The target is a DUF370 domain-containing protein from Chloroflexota.

Target sequence: MTRHITITPGGIIDRERIVAVMSMRSKPVQRFIGALGAERIIDMTYGYARETAILLDNGFVAITRLSVDDLTELLESTVIPEVVLNDRSTWD

Starting minibinder sequence: SELRGFVELLEREDFKVVPGARILRRMAEAGMTVEEAKEELERNRGISKEAVNMLFSLLEDTLEERRERQ

Computed backbone of the complex, before any changes:
């Protein structure tokens, strides 16, 4: 059962902590990121362009080089369907 | 309702909320307010109050911006 997704080599995020995946091309998102303190930002771009911001359940925001589409594909590529997870939370 | 507008934003290309859009849709269909939805996410999903407020603030800004462009 895979809870983590690999964003870049050496960069792993627990998918259960993800609240939202947001495009950095969105002006409201850009303004929000620009207003955050640096201590809230986890920069996972490793020198590449800032494509997507990920809001985590603790209020931290990870910035990645993956597009929203690429991240969505990684999240949907989990081979564990809801039935197999045996998850009884209201999220499912 | 206002919550339904946010659900529609979550399903657009600019936003993806991996588990939350389905939950929020069900809450909107049940007639829940935005405040009730915030409390449900915090209580039942362990999402911090800060993260919940950040999410809805972003949704409000995005909805407002789209309305001004239409």
């Amino acid at each position: 059962m895979t809870r983590h997704i690999t964003i870049t080599p050496g960069g792993i995020i627990d998918r259960e902590r993800i609240v939202a995946v947001m495009s950095m091309r969105s002006k409201p998102v850009q303004r929000f990121i620009g207003a955050l303190g640096a201590e809230r930002i986890i920069d996972m771009t490793y020198g590449y362009a800032r494509e997507t911001a990920i809001l985590l359940d603790n209020g931290f925001v990870a910035i990645t080089r993956l597009s929203v589409d690429d991240l969505t594909e990684l999240l949907e590529s989990t081979v564990i369907p809801e039935v197999v997870l045996n998850d009884r939370s209201t999220w499912d | 309702s206002e919550l339904r507008g946010f659900v529609e934003l979550l399903e657009r290309e600019d936003f993806k909320v991996v588990p939350g859009a389905r939950i929020l849709r069900r809450m909107a269909e049940a007639g829940m307010t935005v405040e009730e939805a915030k409390e449900e996410l915090e209580r039942n999903r362990g999402i911090s109050k800060e993260a919940v407020n950040m999410l809805f603030s972003l949704l409000e800004d995005t909805l407002e911006e789209r309305r001004e462009r239409q």

All structures and binding outcomes here come from computer prediction, not from measurement.

Problem: The first round edits the starting binder, our initial template, from N to E at position 44. N44, in the third helix, makes no lasting contact with the target. Does adding a charge matter?

Solution: Predicted binding is essentially unchanged, and the template stays. E44 also finds no partner, although the binder repositions and its V18 gains a backbone hydrogen bond with target V19.

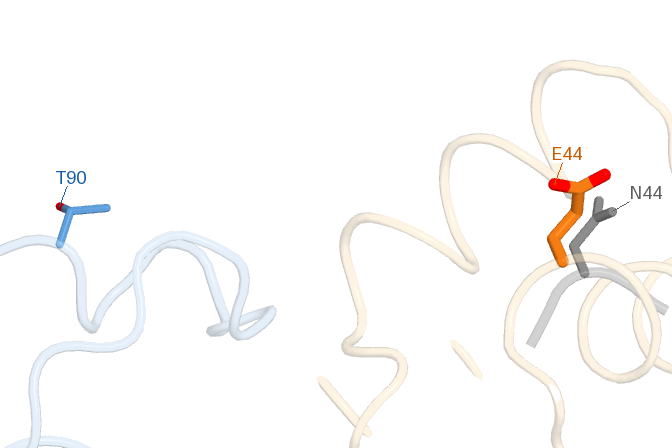
N to E at position 44 with target T90; close-ups show the old side chain in gray, the new in orange and target residues in blue. Dashes in these pictures mark polar contacts in a single prediction; the discussion ignores those that don't recur across predictions.

Problem: What happens with K to R at position 16, V to L at 17, P to G at 19 and M to Q at 54? Binder K16 pairs backbones with target V21 and touches V68. Binder V17 meets target A20, P19 meets W91, and M54 meets F32, L55 and G59.

Solution: The calculation favors the combination, which becomes the template. R16 keeps the pairing and hydrogen-bonds to target T72. L17 and G19 make only light contact, while Q54 retains target F32. Binder V18 gains a backbone hydrogen bond with target V19. Longer strand pairing may help, but no single edit can be credited.

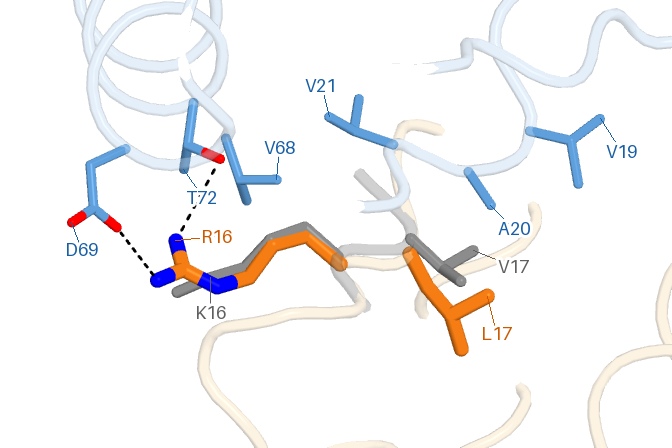
K to R at position 16 and V to L at 17, with target V19, A20, V21, V68, D69 and T72.

Problem: Binder L58, in the fourth helix, rests against target M22, V29 and F32. How does L to V at position 58 fare?

Solution: Predicted binding is about the same, so the template stands. V58 keeps only F32. Binder Q54 gains target L55 while binder E65 loses target K27, so gains may offset losses.

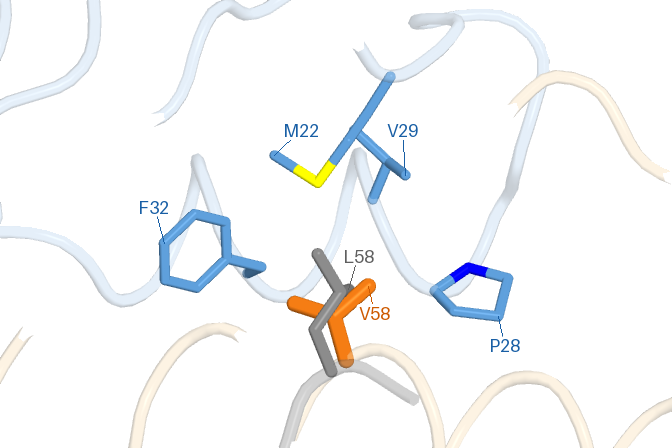
L to V at position 58, with target M22, P28, V29 and F32.

Problem: Binder D14, in a loop, touches target S23 and shares a backbone hydrogen bond with it. What does D to G at position 14 do?

Solution: It is predicted to destabilize the complex and is dropped. G14 only grazes the target and loses the bond, although binder Q54 gains one to target G59. Glycine's flexibility probably loosens the lead-in to the binder's strand.

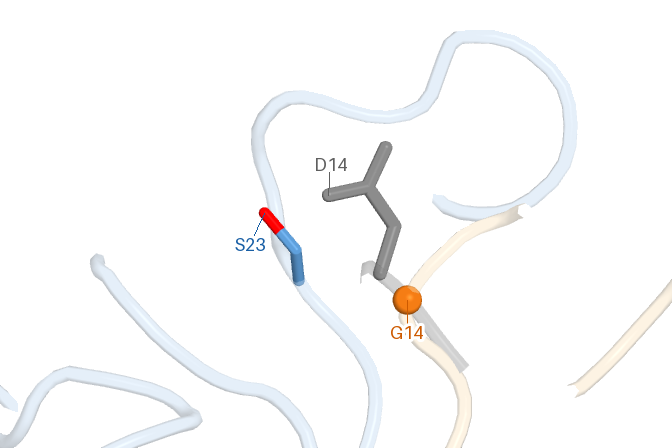
D to G at position 14, with target S23.

Problem: What about L to W at position 58, where the binder's leucine meets target M22, V29 and F32?

Solution: The calculation strongly disfavors it, and leucine stays. The binder can no longer be placed reliably. This hydrophobic patch accepts leucine or valine but probably lacks room for tryptophan's rings.

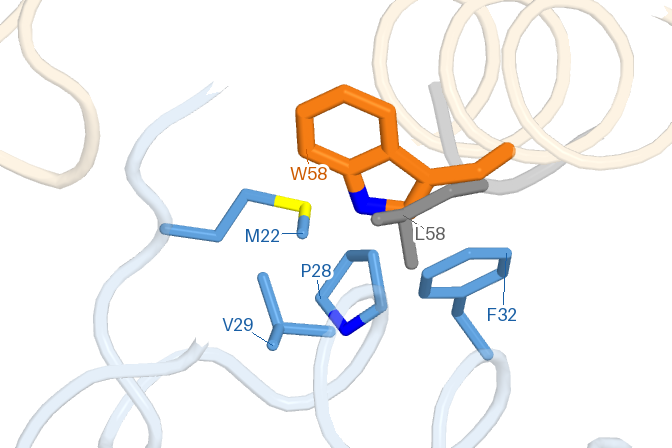
L to W at position 58, with target M22, P28, V29 and F32.

Problem: Binder D14 lies against target S23, bonded backbone to backbone. How does D to E at position 14 compare?

Solution: Predicted binding holds level, and the template is kept. E14 preserves the backbone bond, which seems to matter more than side-chain length.

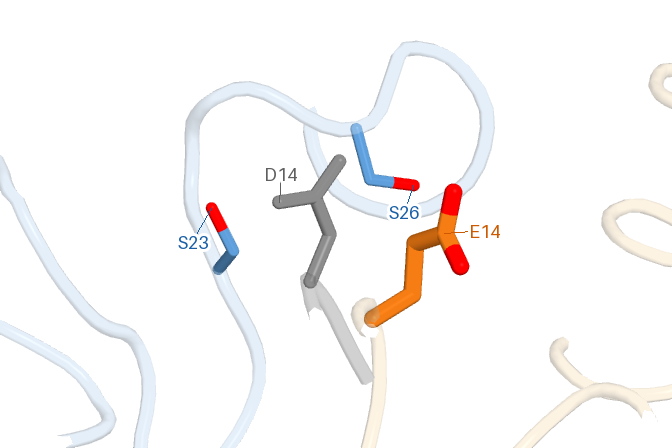
D to E at position 14, with target S23 and S26.

Problem: Binder E13, in the same loop, has no consistent target partner. What follows from E to P at position 13?

Solution: Predicted binding is improved, making this the new template. P13 merely brushes target V68, and the contacts of binder D14's side chain with S23 and binder E65 with K27 lapse. Contacts do not explain the gain; proline may stiffen the loop before the strand.

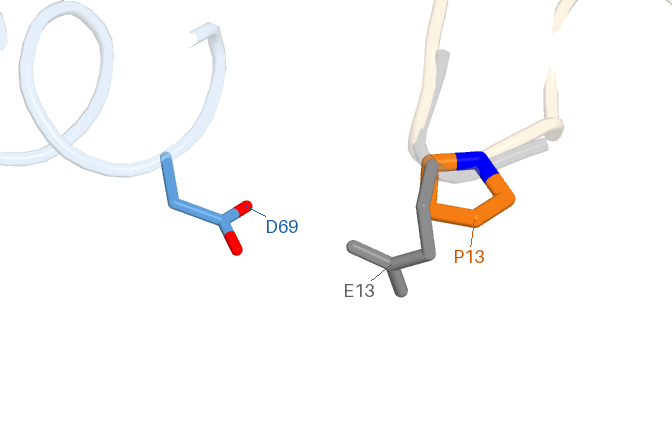
E to P at position 13, with target D69.

Problem: Binder E50, in the fourth helix, forms a salt bridge with target R40 and touches G59. What is the effect of E to K at position 50?

Solution: The edit is predicted to destabilize the complex severely and is discarded. The binder moves, and K50 meets target A35 instead. Farther along, binder T62 loses target P28 and binder E65 loses its salt bridge with R31. Repulsion between lysine and R40 is the likely cause.

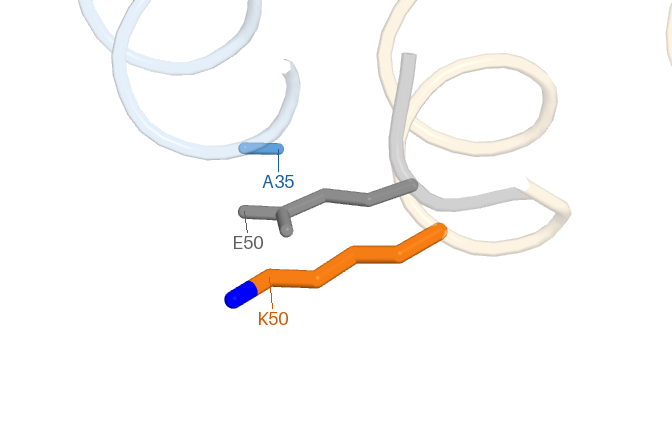
E to K at position 50, with target A35 and the old binder overlaid on the new pose.

Problem: In this template, binder R16 holds target V21 through its backbone. Does going back from R to K at position 16 matter?

Solution: The calculation has no real preference, so arginine remains. K16 keeps the backbone bond, and either long, positive side chain appears to serve.

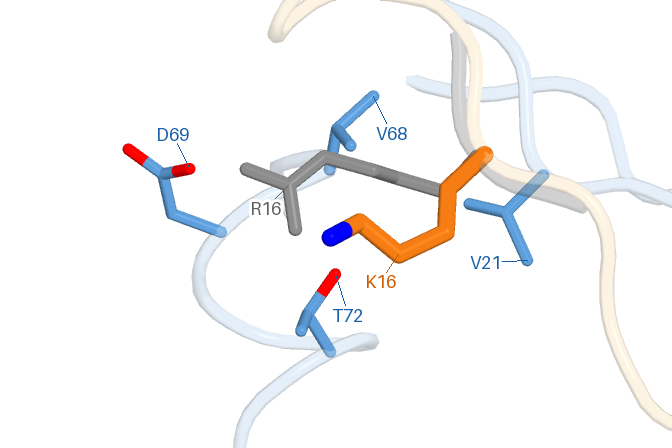
R to K at position 16, with target V21, V68, D69 and T72.

Problem: What about R to E at position 16, the binder residue paired with target V21?

Solution: Predicted binding is sharply reduced, and the edit is set aside. No dependable arrangement of the complex emerges. Since lysine is tolerated, charge is the likely issue, perhaps through repulsion from nearby target D69.

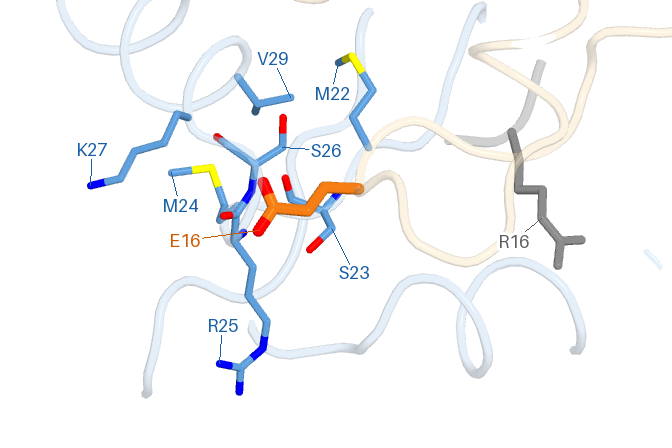
R to E at position 16, overlaid on the earlier pose, with target residues M22 through K27 and V29.

Problem: Binder R22, in the second helix, just reaches target D92. How does R to E at position 22 fare?

Solution: It is disfavored by the calculation and not kept. E22 has no stable partner. A weak attraction to the target's acidic tail may have turned into repulsion.

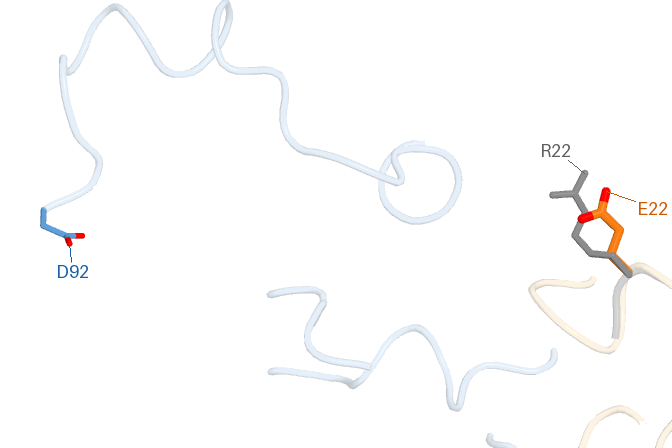
R to E at position 22, with target D92.

Problem: Binder G46, in the loop before the fourth helix, lightly touches target D57. What does G to W at position 46 do?

Solution: Predicted binding falls steeply, so glycine stays. The binder's placement becomes uncertain. The turn may need glycine's backbone freedom or small size to present neighboring I47 and S48 to target D57.

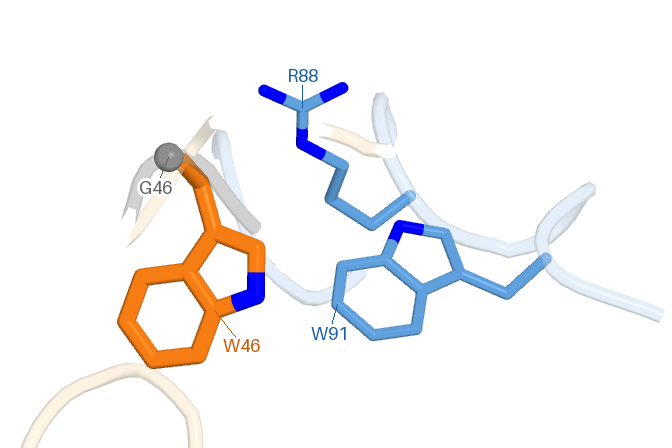
G to W at position 46, with target R88 and W91.

Problem: What comes of R to H at position 16, G to Y at 19, R to H at 22 and E to D at 50? Binder R16 pairs with target V21, G19 grazes I18, R22 grazes D92, and E50 bridges to R40 and touches G59.

Solution: The set is strongly disfavored by the calculation and dropped. H16 keeps its pairing and touches target V68, Y19 meets target V19, H22 has no partner, and D50 keeps the salt bridge. Binder V18 loses its backbone bond to target V19. Disturbed strand pairing may contribute, but the edits cannot be separated.

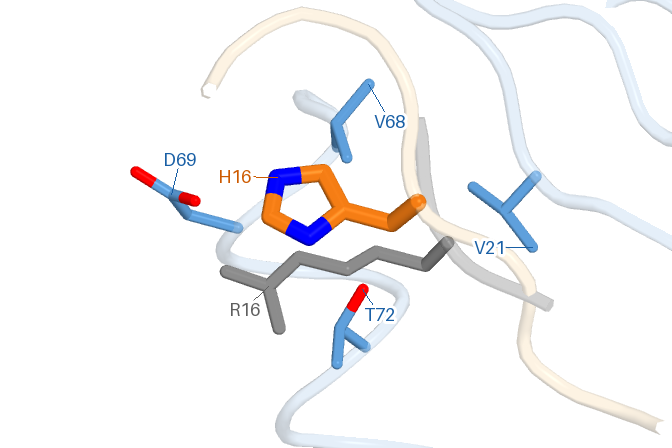
R to H at position 16, with target V21, V68, D69 and T72.

Problem: Binder R26, in the second helix, makes no regular target contact. Does R to Y at position 26 make a difference?

Solution: Predicted binding barely moves, and the template stands. Y26 is equally unengaged, suggesting that this position lies outside the interface.

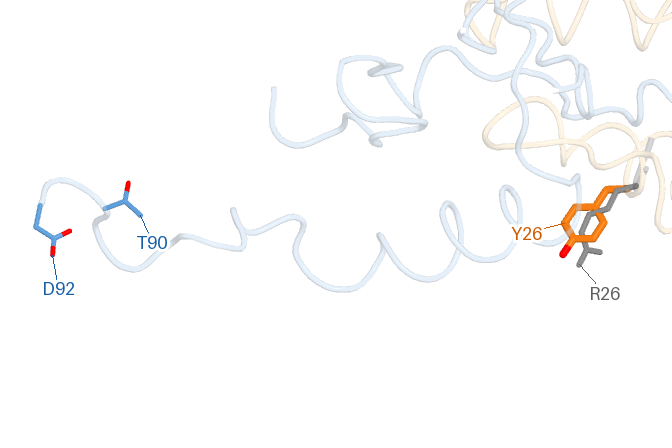
R to Y at position 26, with target T90 and D92.

Problem: Binder L17, on the strand, skims target V19 and A20. What happens with L to I at position 17?

Solution: The complex is predicted to be greatly destabilized, so leucine stays. I17 makes the same light contacts, which leaves the result unexplained. Its different shape may fit the binder's own core poorly.

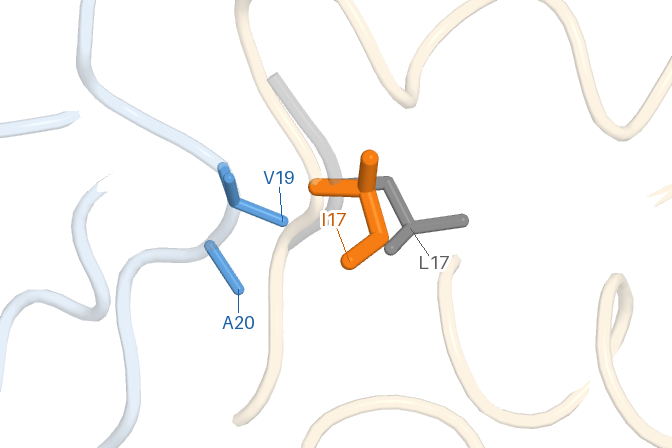
L to I at position 17, with target V19 and A20.

Problem: How do R to Y at position 16, A to L at 21, N to G at 44 and E to K at 65 fare together? Binder R16 pairs with target V21, A21 touches target V19, and N44 has no partner. Binder E65 touches target P28 and forms a salt bridge with R31.

Solution: Predicted binding is heavily reduced, and none is kept. The prediction yields no trustworthy complex. Crowding at target V19 or repulsion from R31 is plausible, but no edit is isolated.

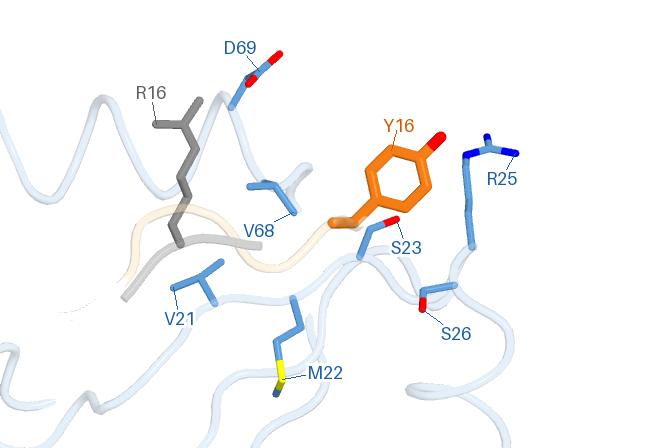
R to Y at position 16, overlaid on the earlier pose, with target V21, M22, S23, V68 and D69.

Problem: With P13 in the template, binder L58 contacts target M22, P28 and V29. What does L to V at position 58 do now?

Solution: It is predicted to stabilize the complex and joins the template. V58 sits against target M22 and F32, and binder Q54 gains target L55. The smaller side chain may let the helix settle closer. The same edit was neutral before P13, so its value appears to depend on context.

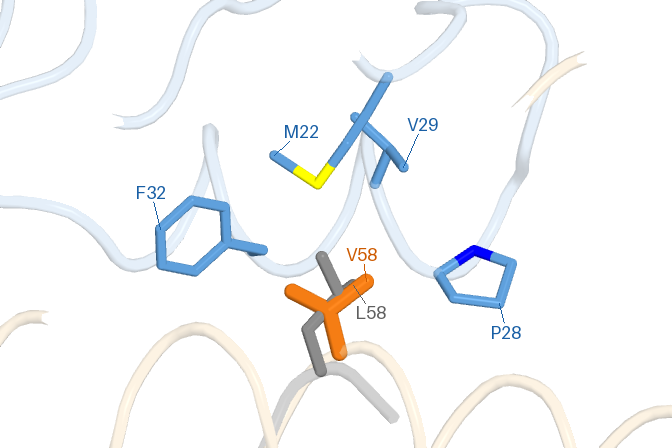
L to V at position 58, with target M22, P28, V29 and F32.

Problem: Binder E50 bridges to target R40 and touches G59. What is the result of E to T at position 50?

Solution: Predicted binding is about unchanged, and glutamate stays. T50 only grazes both residues. The salt bridge thus seems dispensable, and lysine's earlier penalty more likely came from adding a positive charge.

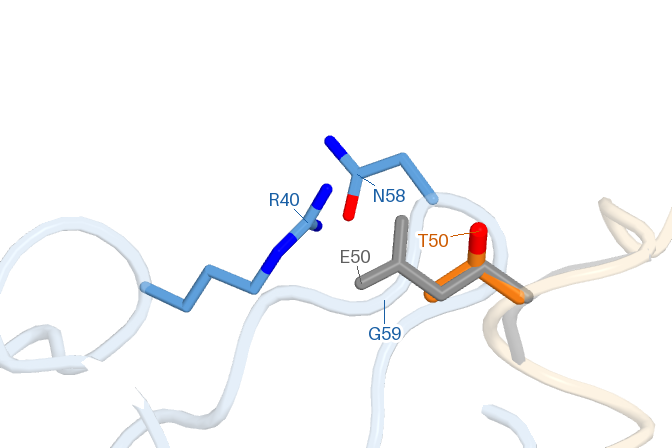
E to T at position 50, with target R40, N58 and G59.

Problem: Binder I23, in the second helix, has no persistent target contact. Does I to L at position 23 matter?

Solution: The calculation disfavors it, and isoleucine stays. L23 also has no partner, yet binder A21 loses target V19, and binder E50 and Q54 lose their contact and hydrogen bond, respectively, with target G59. Altered packing within the binder may displace them.

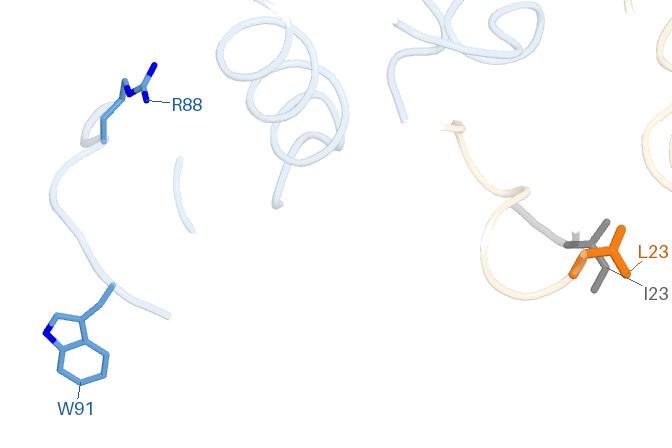
I to L at position 23, with target R88 and W91.

The best design carries P13, R16, L17, G19, Q54 and V58. Its predicted binding is much improved over the start, and its interface is modelled with confidence.

Final sequence: SELRGFVELLERPDFRLVGGARILRRMAEAGMTVEEAKEELERNRGISKEAVNQLFSVLEDTLEERRERQ

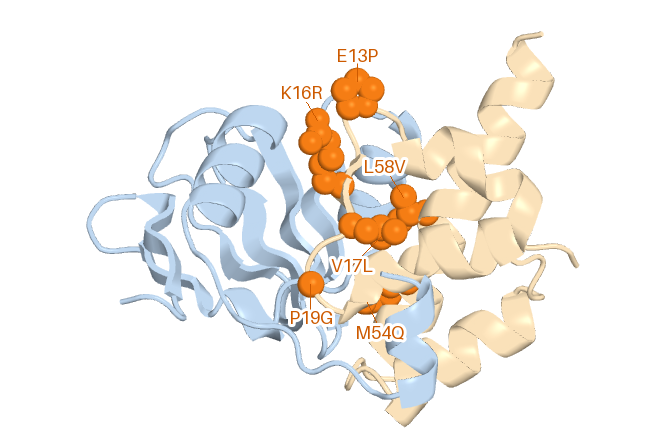
The final complex, with the target in pale blue, the binder in pale orange and the edited side chains as orange spheres.

The predictions favor a binder whose positions 14, 16 and 18 pair backbones with target S23, V21 and V19, while F15 covers target M22. They prefer proline at 13, an acidic residue over glycine at 14, arginine or lysine at 16, and leucine over isoleucine at 17. Binder I47 and S48 hold target D57, with glycine preferred just before them.

Along the fourth helix, the favored design sets Q54 against target F32, L55 and G59, and a compact hydrophobic residue at 58 against M22 and F32. Binder D61 and E65 offer negative charges to target R31, and position 50 can be glutamate or threonine beside R40. The predictions argue against glutamate at 16 or 22, lysine at 50, tryptophan at 46 or 58, and leucine in place of isoleucine at 23.